Side-chain choices in a minibinder against HypC

The site we are looking at on HypC, a hydrogenase assembly protein, poses a problem of mixed chemistry. Greasy side chains are spread over a helix, neighboring strands and loops, and among them lie a histidine, exposed backbone and several glutamates. A binder has to cover the nonpolar surface while leaving the polar groups with either water or a suitable partner.

Here is the target sequence: MCLAIPMKITKINDGRAVAEARGVETVVNFSLYPDVKEGDTVIVHAGFIIEKLDEEAARETEKIWDEYLKMLGDEEIS

And here is the starting design, a minibinder of 82 residues: SPGPLSKAEALAILDFAEKYAKRMARMMFRRALRAILKAAAEDPGATEASVRRKIRRLGRIVDRILRIEMNIINKIRRKVLN

Predicted structure:
């Protein structure tokens, strides 16, 4: 589980939400954000939705994450 | 997990989330630090100064990510307490 990775809510039914990021789906608890809707971008932590992001915040957060991922090894020595 | 959360349960989740966020930030830093040092060991052009710059940048990036998470946790904590 990655800290502060933006995920998209793809399904909500029967008190359960499914979130997706980078090809991974997981069931998330949305008790802290009961108004969450399909299509919302969220931050998930410890299996719970802890924030809804607007479009600008989602892009900003993903940009920071892309910088981190580059440091992990997307910048291989040519 | 179906069902509504009590205030006490929500606060407990947020306290755990805070501790978890700090632990994960350290793990993220260590993972990327290992990658930086491995790449430097394999790069004949790497210098101590270039590696130090990457480590400082890593620190700033991880701090920004942790700050985003902590701001979110604290925002929710305020909502739960109100």
């Amino acid at each position: 589980m990655c800290l502060a990775i933006p995920m998209k809510i793809t399904k909500i039914n029967d008190g359960r939400a499914v979130a997706e990021a980078r090809g991974v789906e997981t069931v998330v608890n949305f008790s802290l954000y009961p108004d969450v809707k399909e299509g919302d971008t969220v931050i998930v932590h410890a299996g719970f939705i802890i924030e809804k992001l607007d479009e600008e915040a989602a892009r900003e957060t993903e940009k920071i994450w892309d910088e981190y991922l580059k440091m992990l090894g997307d910048e291989e020595i040519s | 997990s179906p069902g509504p959360l009590s205030k006490a349960e929500a606060l407990a989740i947020l306290d755990f989330a805070e501790k978890y966020a700090k632990r994960m930030a350290r793990m993220m830093f260590r993972r990327a630090l290992r990658a930086i040092l491995k790449a430097a060991a394999e790069d004949p052009g790497a210098t101590e100064a270039s590696v130090r710059r990457k480590i400082r940048r890593l620190g700033r990036i991880v701090d920004r990510i942790l700050r985003i998470e902590m701001n979110i946790i604290n925002k929710i904590r305020r909502k739960v307490l109100n």

Every structure and every effect on binding that follows is computed, with no experiment behind it.

The binder meets HypC with two helices and an opening loop. We compare each variant with the parent, meaning the best design up to that point. Edited residues always belong to the binder.

1. We begin with Arg57Asp, in the binder's second helix, where the arginine only grazes target Glu67 and Met71. Predicted binding is about the same, so the starting design remains the parent. The aspartate finds no lasting partner, while binder Ile65 picks up target Tyr68. Reversing a charge near a glutamate might seem costly, but the arginine probably contributes little in this pose.

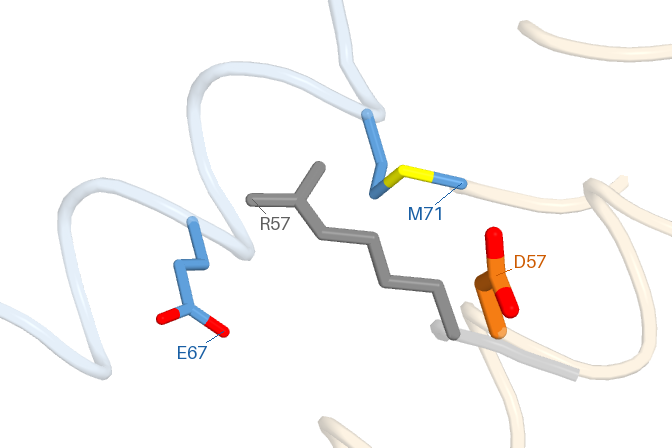
Arg57Asp beside target Glu67 and Met71, with the old side chain in gray, the new one in orange and target residues in blue. The close-ups each come from a single predicted structure, whose polar contacts are dashed; only those that persist from model to model count as bonds in the text.

2. Ile65Leu changes a second-helix residue that rests against target Leu3 and Ile64. The modelled interaction gets stronger, and this variant becomes the parent. Leucine keeps both partners and adds target Trp65. Elsewhere, binder Leu66 meets target Leu3, and binder Tyr20 hydrogen-bonds to the backbone of target Met1. Since leucine and isoleucine are isomers, shape is the likely cause: leucine branches farther from the backbone, which generally suits a helix and may let this nonpolar cluster fit together more closely.

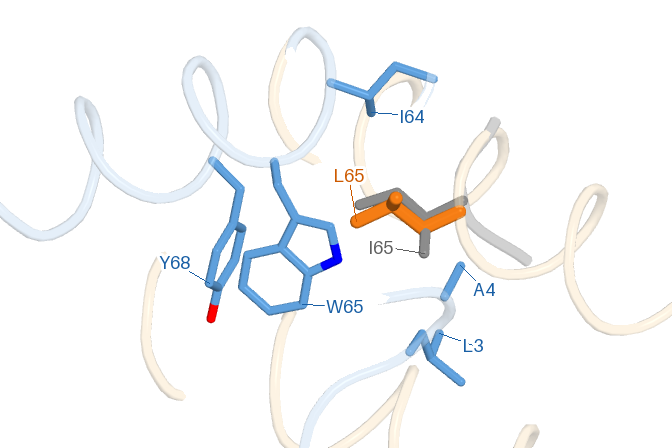
Ile65Leu among target Leu3, Ala4, Ile64, Trp65 and Tyr68.

3. In the opening loop, Pro2Leu replaces a proline that has no persistent contact with HypC. The prediction is essentially unchanged, and we keep the parent. Leucine also fails to engage the target, so its greasy surface presumably goes unused. A salt bridge appears between binder Arg57 and target Glu67, without any evident benefit.

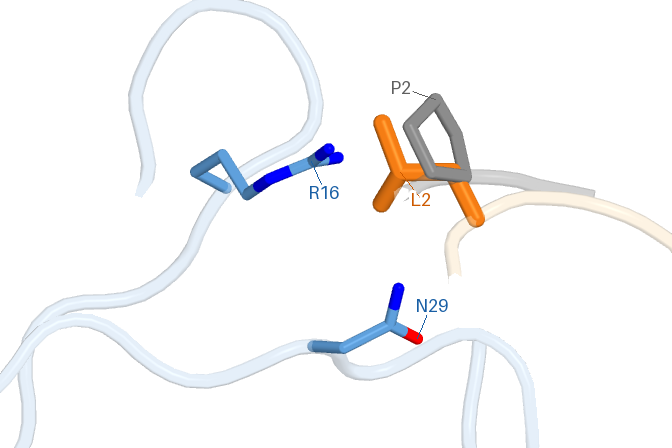
Pro2Leu near target Arg16 and Asn29, with the old binder superimposed on the new pose.

4. Ala32Leu enlarges a first-helix residue that sits against target Tyr68. This variant finishes level with the parent in silico and is set aside. Leucine keeps Tyr68 and reaches target Met71, Leu72 and Glu75. Binder Ile36 and Lys54 also meet Glu75, and binder Arg31 pairs with target Glu76. However, binder Leu58, Val62 and Ile68 let go of target Met71, Tyr68 and Ala4, respectively. The gains and losses plausibly cancel, which is why we have to look beyond the edited residue.

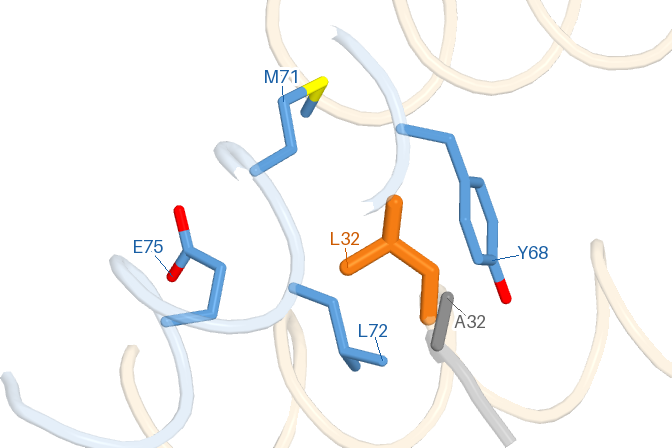
Ala32Leu facing target Tyr68, Met71, Leu72 and Glu75.

5. Now consider Ile72His, in the second helix, where isoleucine lies across the target's strand residues Ile43, Ile50 and Glu51. Predicted binding hardly moves, and the parent stays. Histidine retains Ile43 and Glu51 but loses Ile50, while binder Ile76 gains target Tyr33. That a fairly bulky polar ring does as well suggests that isoleucine's greasiness brings little net benefit here.

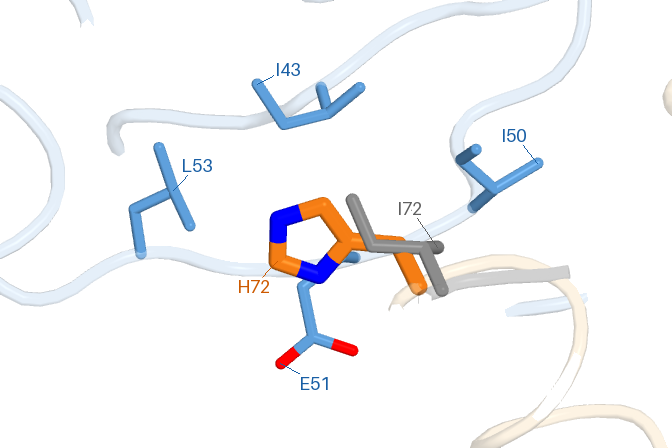
Ile72His with target Ile43, Ile50, Glu51 and Leu53.

6. Arg57His returns to the arginine that brushes target Glu67 and Met71. The variant comes out neither ahead nor behind in the prediction, so the edit is not kept. Histidine settles against Met71. With arginine, aspartate and histidine all faring alike, this position appears to be peripheral and tolerant of different charges.

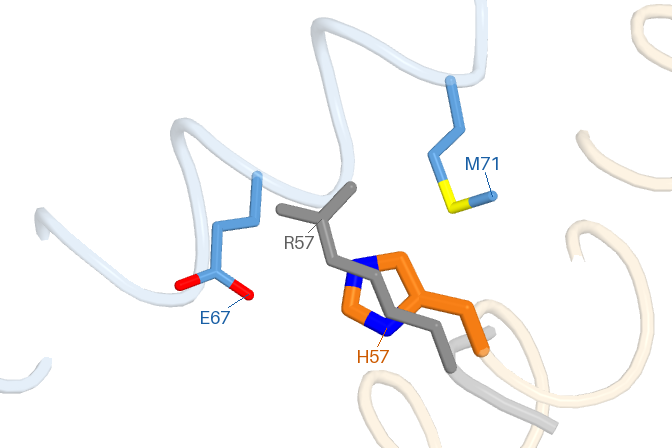
Arg57His next to target Glu67 and Met71.

7. Ala25Met puts a long side chain on the first helix, where alanine makes only glancing contact with target Leu3. Predicted binding is weaker, and alanine stays. Methionine gains no stable hold on the target, and binder Met24, Leu65 and Leu66 all lose contact with Leu3. The likely explanation is crowding: the extra bulk may disturb the group of side chains that receives this target leucine.

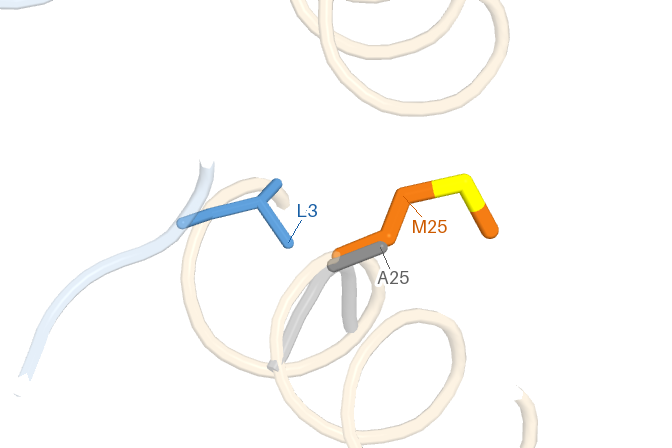
Ala25Met and target Leu3.

8. Leu66Met alters a second-helix residue that also touches target Leu3. The modelled interaction holds steady, leaving the parent in place. Methionine preserves the contact, although binder Tyr20 loses its hydrogen bond to the backbone of target Met1. Either nonpolar side chain seems able to do this job, in keeping with their similar volumes.

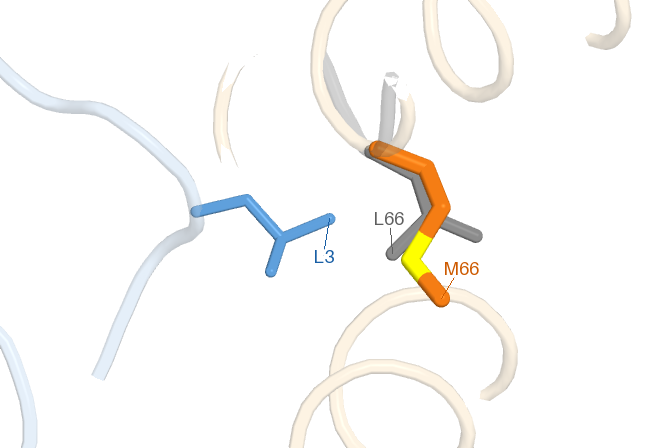
Leu66Met alongside target Leu3.

9. With Ala17Met we are back on the first helix, where alanine touches target His45 and hydrogen-bonds to it through the binder backbone. The variant outperforms the parent in silico and takes its place. Methionine keeps those interactions and extends to target Leu32, Phe48 and Ile50. Binder Tyr20 also gains target Ala46, and binder Glu69 rests against target Ala4. The flexible side chain probably fills a nonpolar hollow that alanine cannot reach. Compare position 25, where the same substitution finds no such partners.

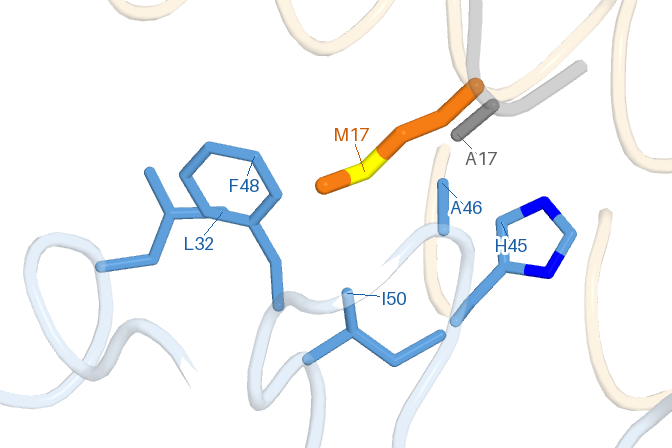
Ala17Met amid target Leu32, His45, Ala46, Phe48 and Ile50.

10. Ile72Ala shortens the side chain lying on target Ile43, Ile50 and Glu51. It comes out ahead in the prediction, and we carry it forward. Alanine gives up Ile43 but still touches Ile50 and Glu51, while binder Ile76 gains target Leu32 and binder Tyr20 gains target Met1. Isoleucine and histidine fare alike here, albeit in an earlier parent, so size may matter more than polarity. A small residue could let the helix seat more comfortably on the target's strands.

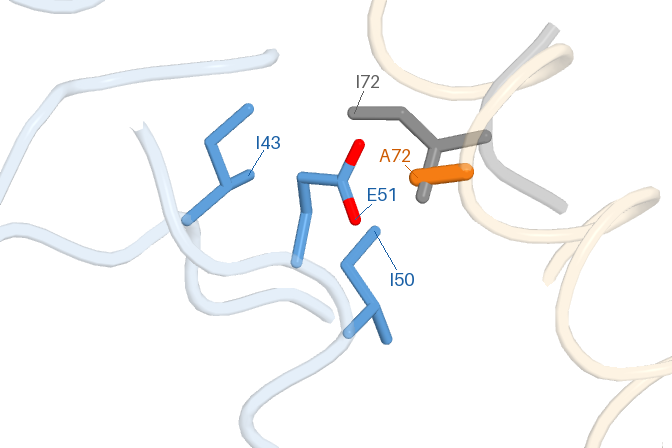
Ile72Ala opposite target Ile43, Ile50 and Glu51.

11. Leu65Ile restores the starting residue at a position where leucine now contacts target Leu3, Ala4, Ile64 and Trp65. The modelled interaction gets weaker, so leucine is retained. Isoleucine loses Ala4, and binder Leu66 comes away from target Leu3. Notice that isoleucine does touch Trp65 this time, so reaching the tryptophan cannot by itself explain the preference. In both comparisons, leucine goes with the neighboring contact between Leu66 and Leu3, which points to the fit of the cluster as a whole.

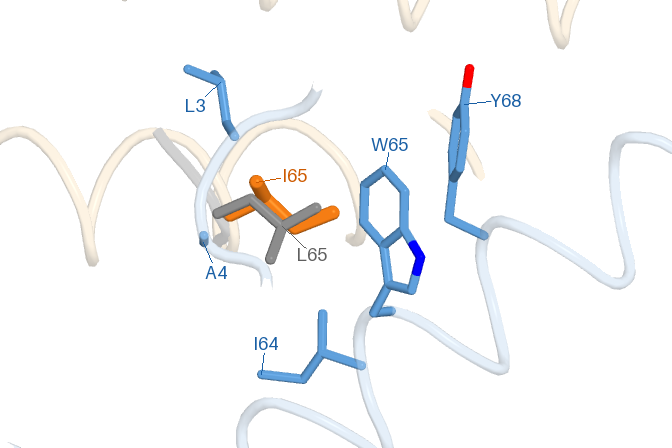
Leu65Ile surrounded by target Leu3, Ala4, Ile64, Trp65 and Tyr68.

12. Tyr20Asp exchanges a first-helix aromatic ring, which leans on target Met1 and His45, for a short acid. Predicted binding is stronger, and this variant is the new parent. Aspartate leaves Met1 but stays against His45 and forms a hydrogen bond with it. Binder Met24 now touches that histidine too, while the backbone of binder Met17 stops hydrogen-bonding to it. A carboxylate is a good acceptor for a histidine NH, so His45 may have gained a better partner, though removing the bulky ring could also contribute.

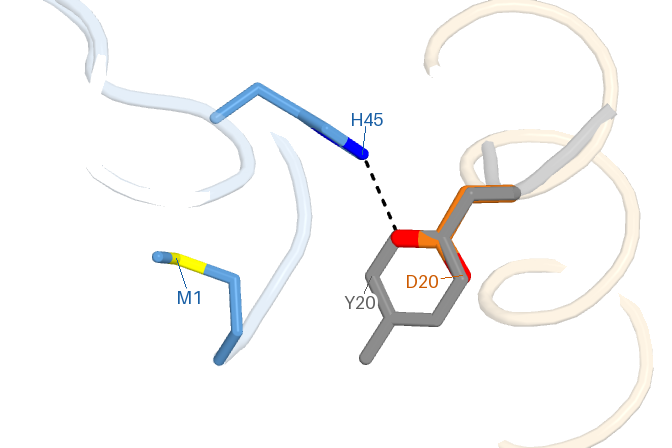
Tyr20Asp with target Met1 and His45.

13. Farther along the first helix, Arg31Lys swaps one positive side chain for another where arginine lies against target Leu72. There is no appreciable change in predicted binding, and arginine stays. Lysine makes the same contact, probably because both residues offer the leucine a stretch of hydrocarbon.

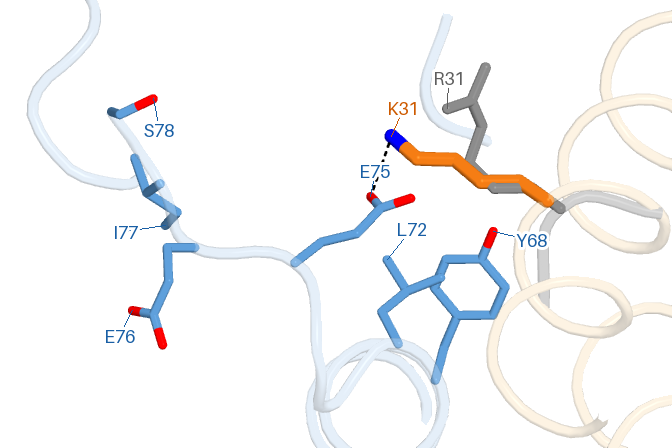
Arg31Lys near target Tyr68, Leu72, Glu75 and Glu76.

14. Arg31Gln removes the charge from that same neighbor of target Leu72. In silico it is a tie, and the parent is unchanged. Glutamine still touches Leu72, while binder Glu69 shifts its packing from target Ala4 to Ile50. Despite the target glutamates nearby, a positive charge at position 31 appears dispensable.

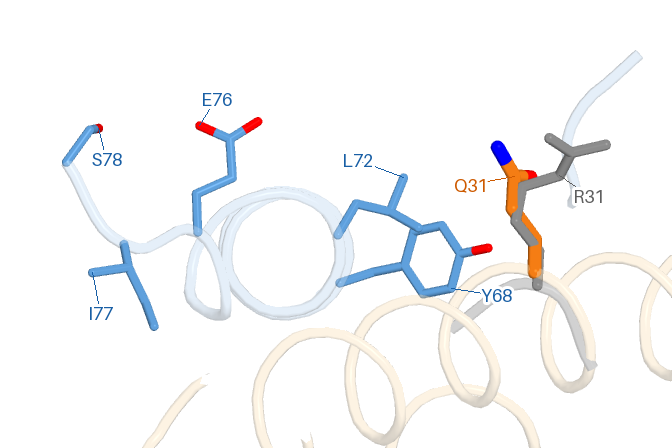
Arg31Gln beside target Tyr68, Leu72, Glu76 and Ile77.

15. Glu69Gln neutralizes a second-helix residue that touches target Leu3, Ala4 and His45, and hydrogen-bonds to His45 and the Ala4 backbone. The modelled interaction is about as strong as before, so we keep glutamate. Glutamine maintains those hydrogen bonds, adds another to the backbone of target Val44, and now lies against Leu3 and Ile50. An amide can donate as well as accept hydrogen bonds, and the result suggests that satisfying these polar groups matters more than carrying a charge.

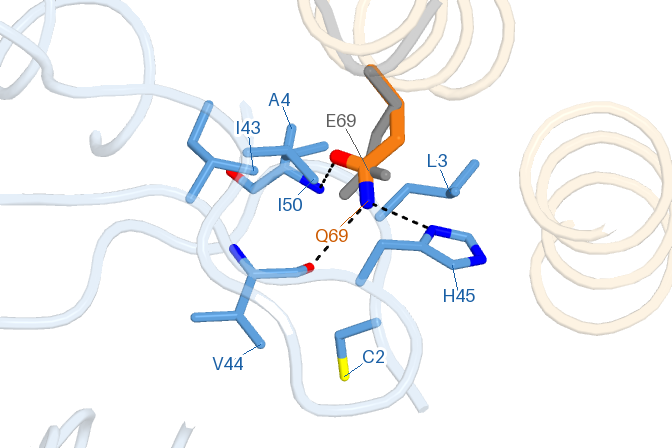
Glu69Gln among target Leu3, Ala4, Val44, His45 and Ile50.

16. Ser1Gly trims the binder's first residue, which has no regular partner on HypC. Predicted binding stays much the same, and serine remains. Glycine makes no lasting contact either, as we might expect of a chain end outside the interface.

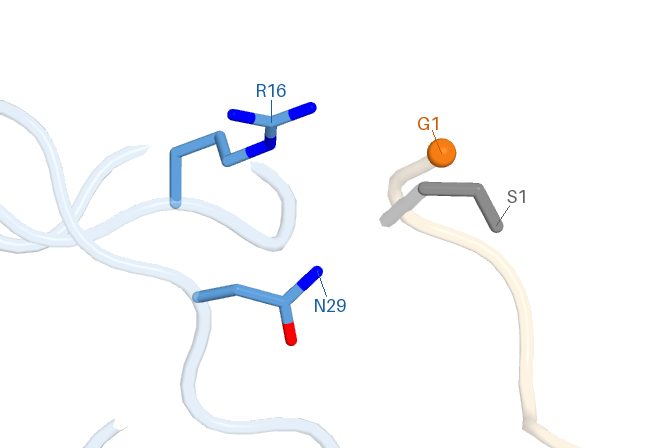
Ser1Gly with target Arg16 and Asn29.

The best design of the series is variant 12, which combines Ala17Met, Tyr20Asp, Ile65Leu and Ile72Ala. It comes out far ahead of the starting design in the prediction, and its interface is modelled with confidence.

Here is its sequence: SPGPLSKAEALAILDFMEKDAKRMARMMFRRALRAILKAAAEDPGATEASVRRKIRRLGRIVDRLLRIEMNAINKIRRKVLN

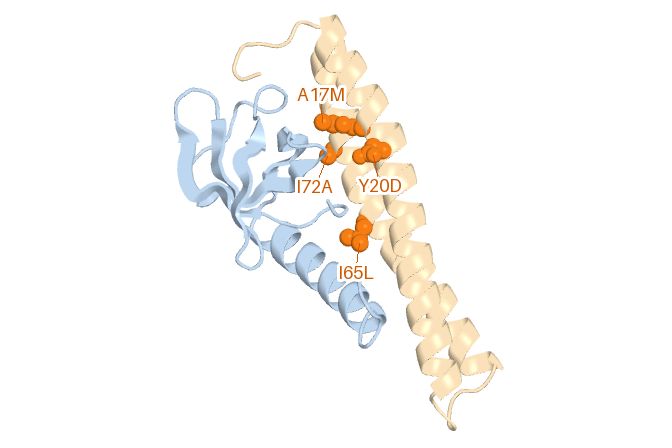
The whole final complex, with the target in pale blue, the binder in pale orange and the side chains that differ from the start as orange spheres.

So what does HypC want from a binder? The predictions favor nonpolar side chains matched to the space available. That means a long, flexible methionine at binder position 17, reaching target Leu32, Phe48 and Ile50, and leucine over isoleucine at 65, against target Ile64 and Trp65. It also means a small alanine at 72, over the target's strands, and another at 25, where binder Met24, Met28 and Leu66 gather around target Leu3.

Around target His45, the predictions favor hydrogen-bonding partners: aspartate at binder position 20, with glutamate and glutamine serving about equally at 69. Binder Met28, Leu58 and Ile61 also cover target Tyr68, and binder Lys75 forms a salt bridge with target Glu51, although no variant tests those positions.

The choices to avoid, on this computed evidence, are added bulk at 25, isoleucine at 65 and a large side chain at 72. The edits tried at 1, 2, 31, 32, 57 and 66 make little difference, even when they add contacts. Against this target, a side chain is best judged both by what it touches and by what it allows its neighbors to touch.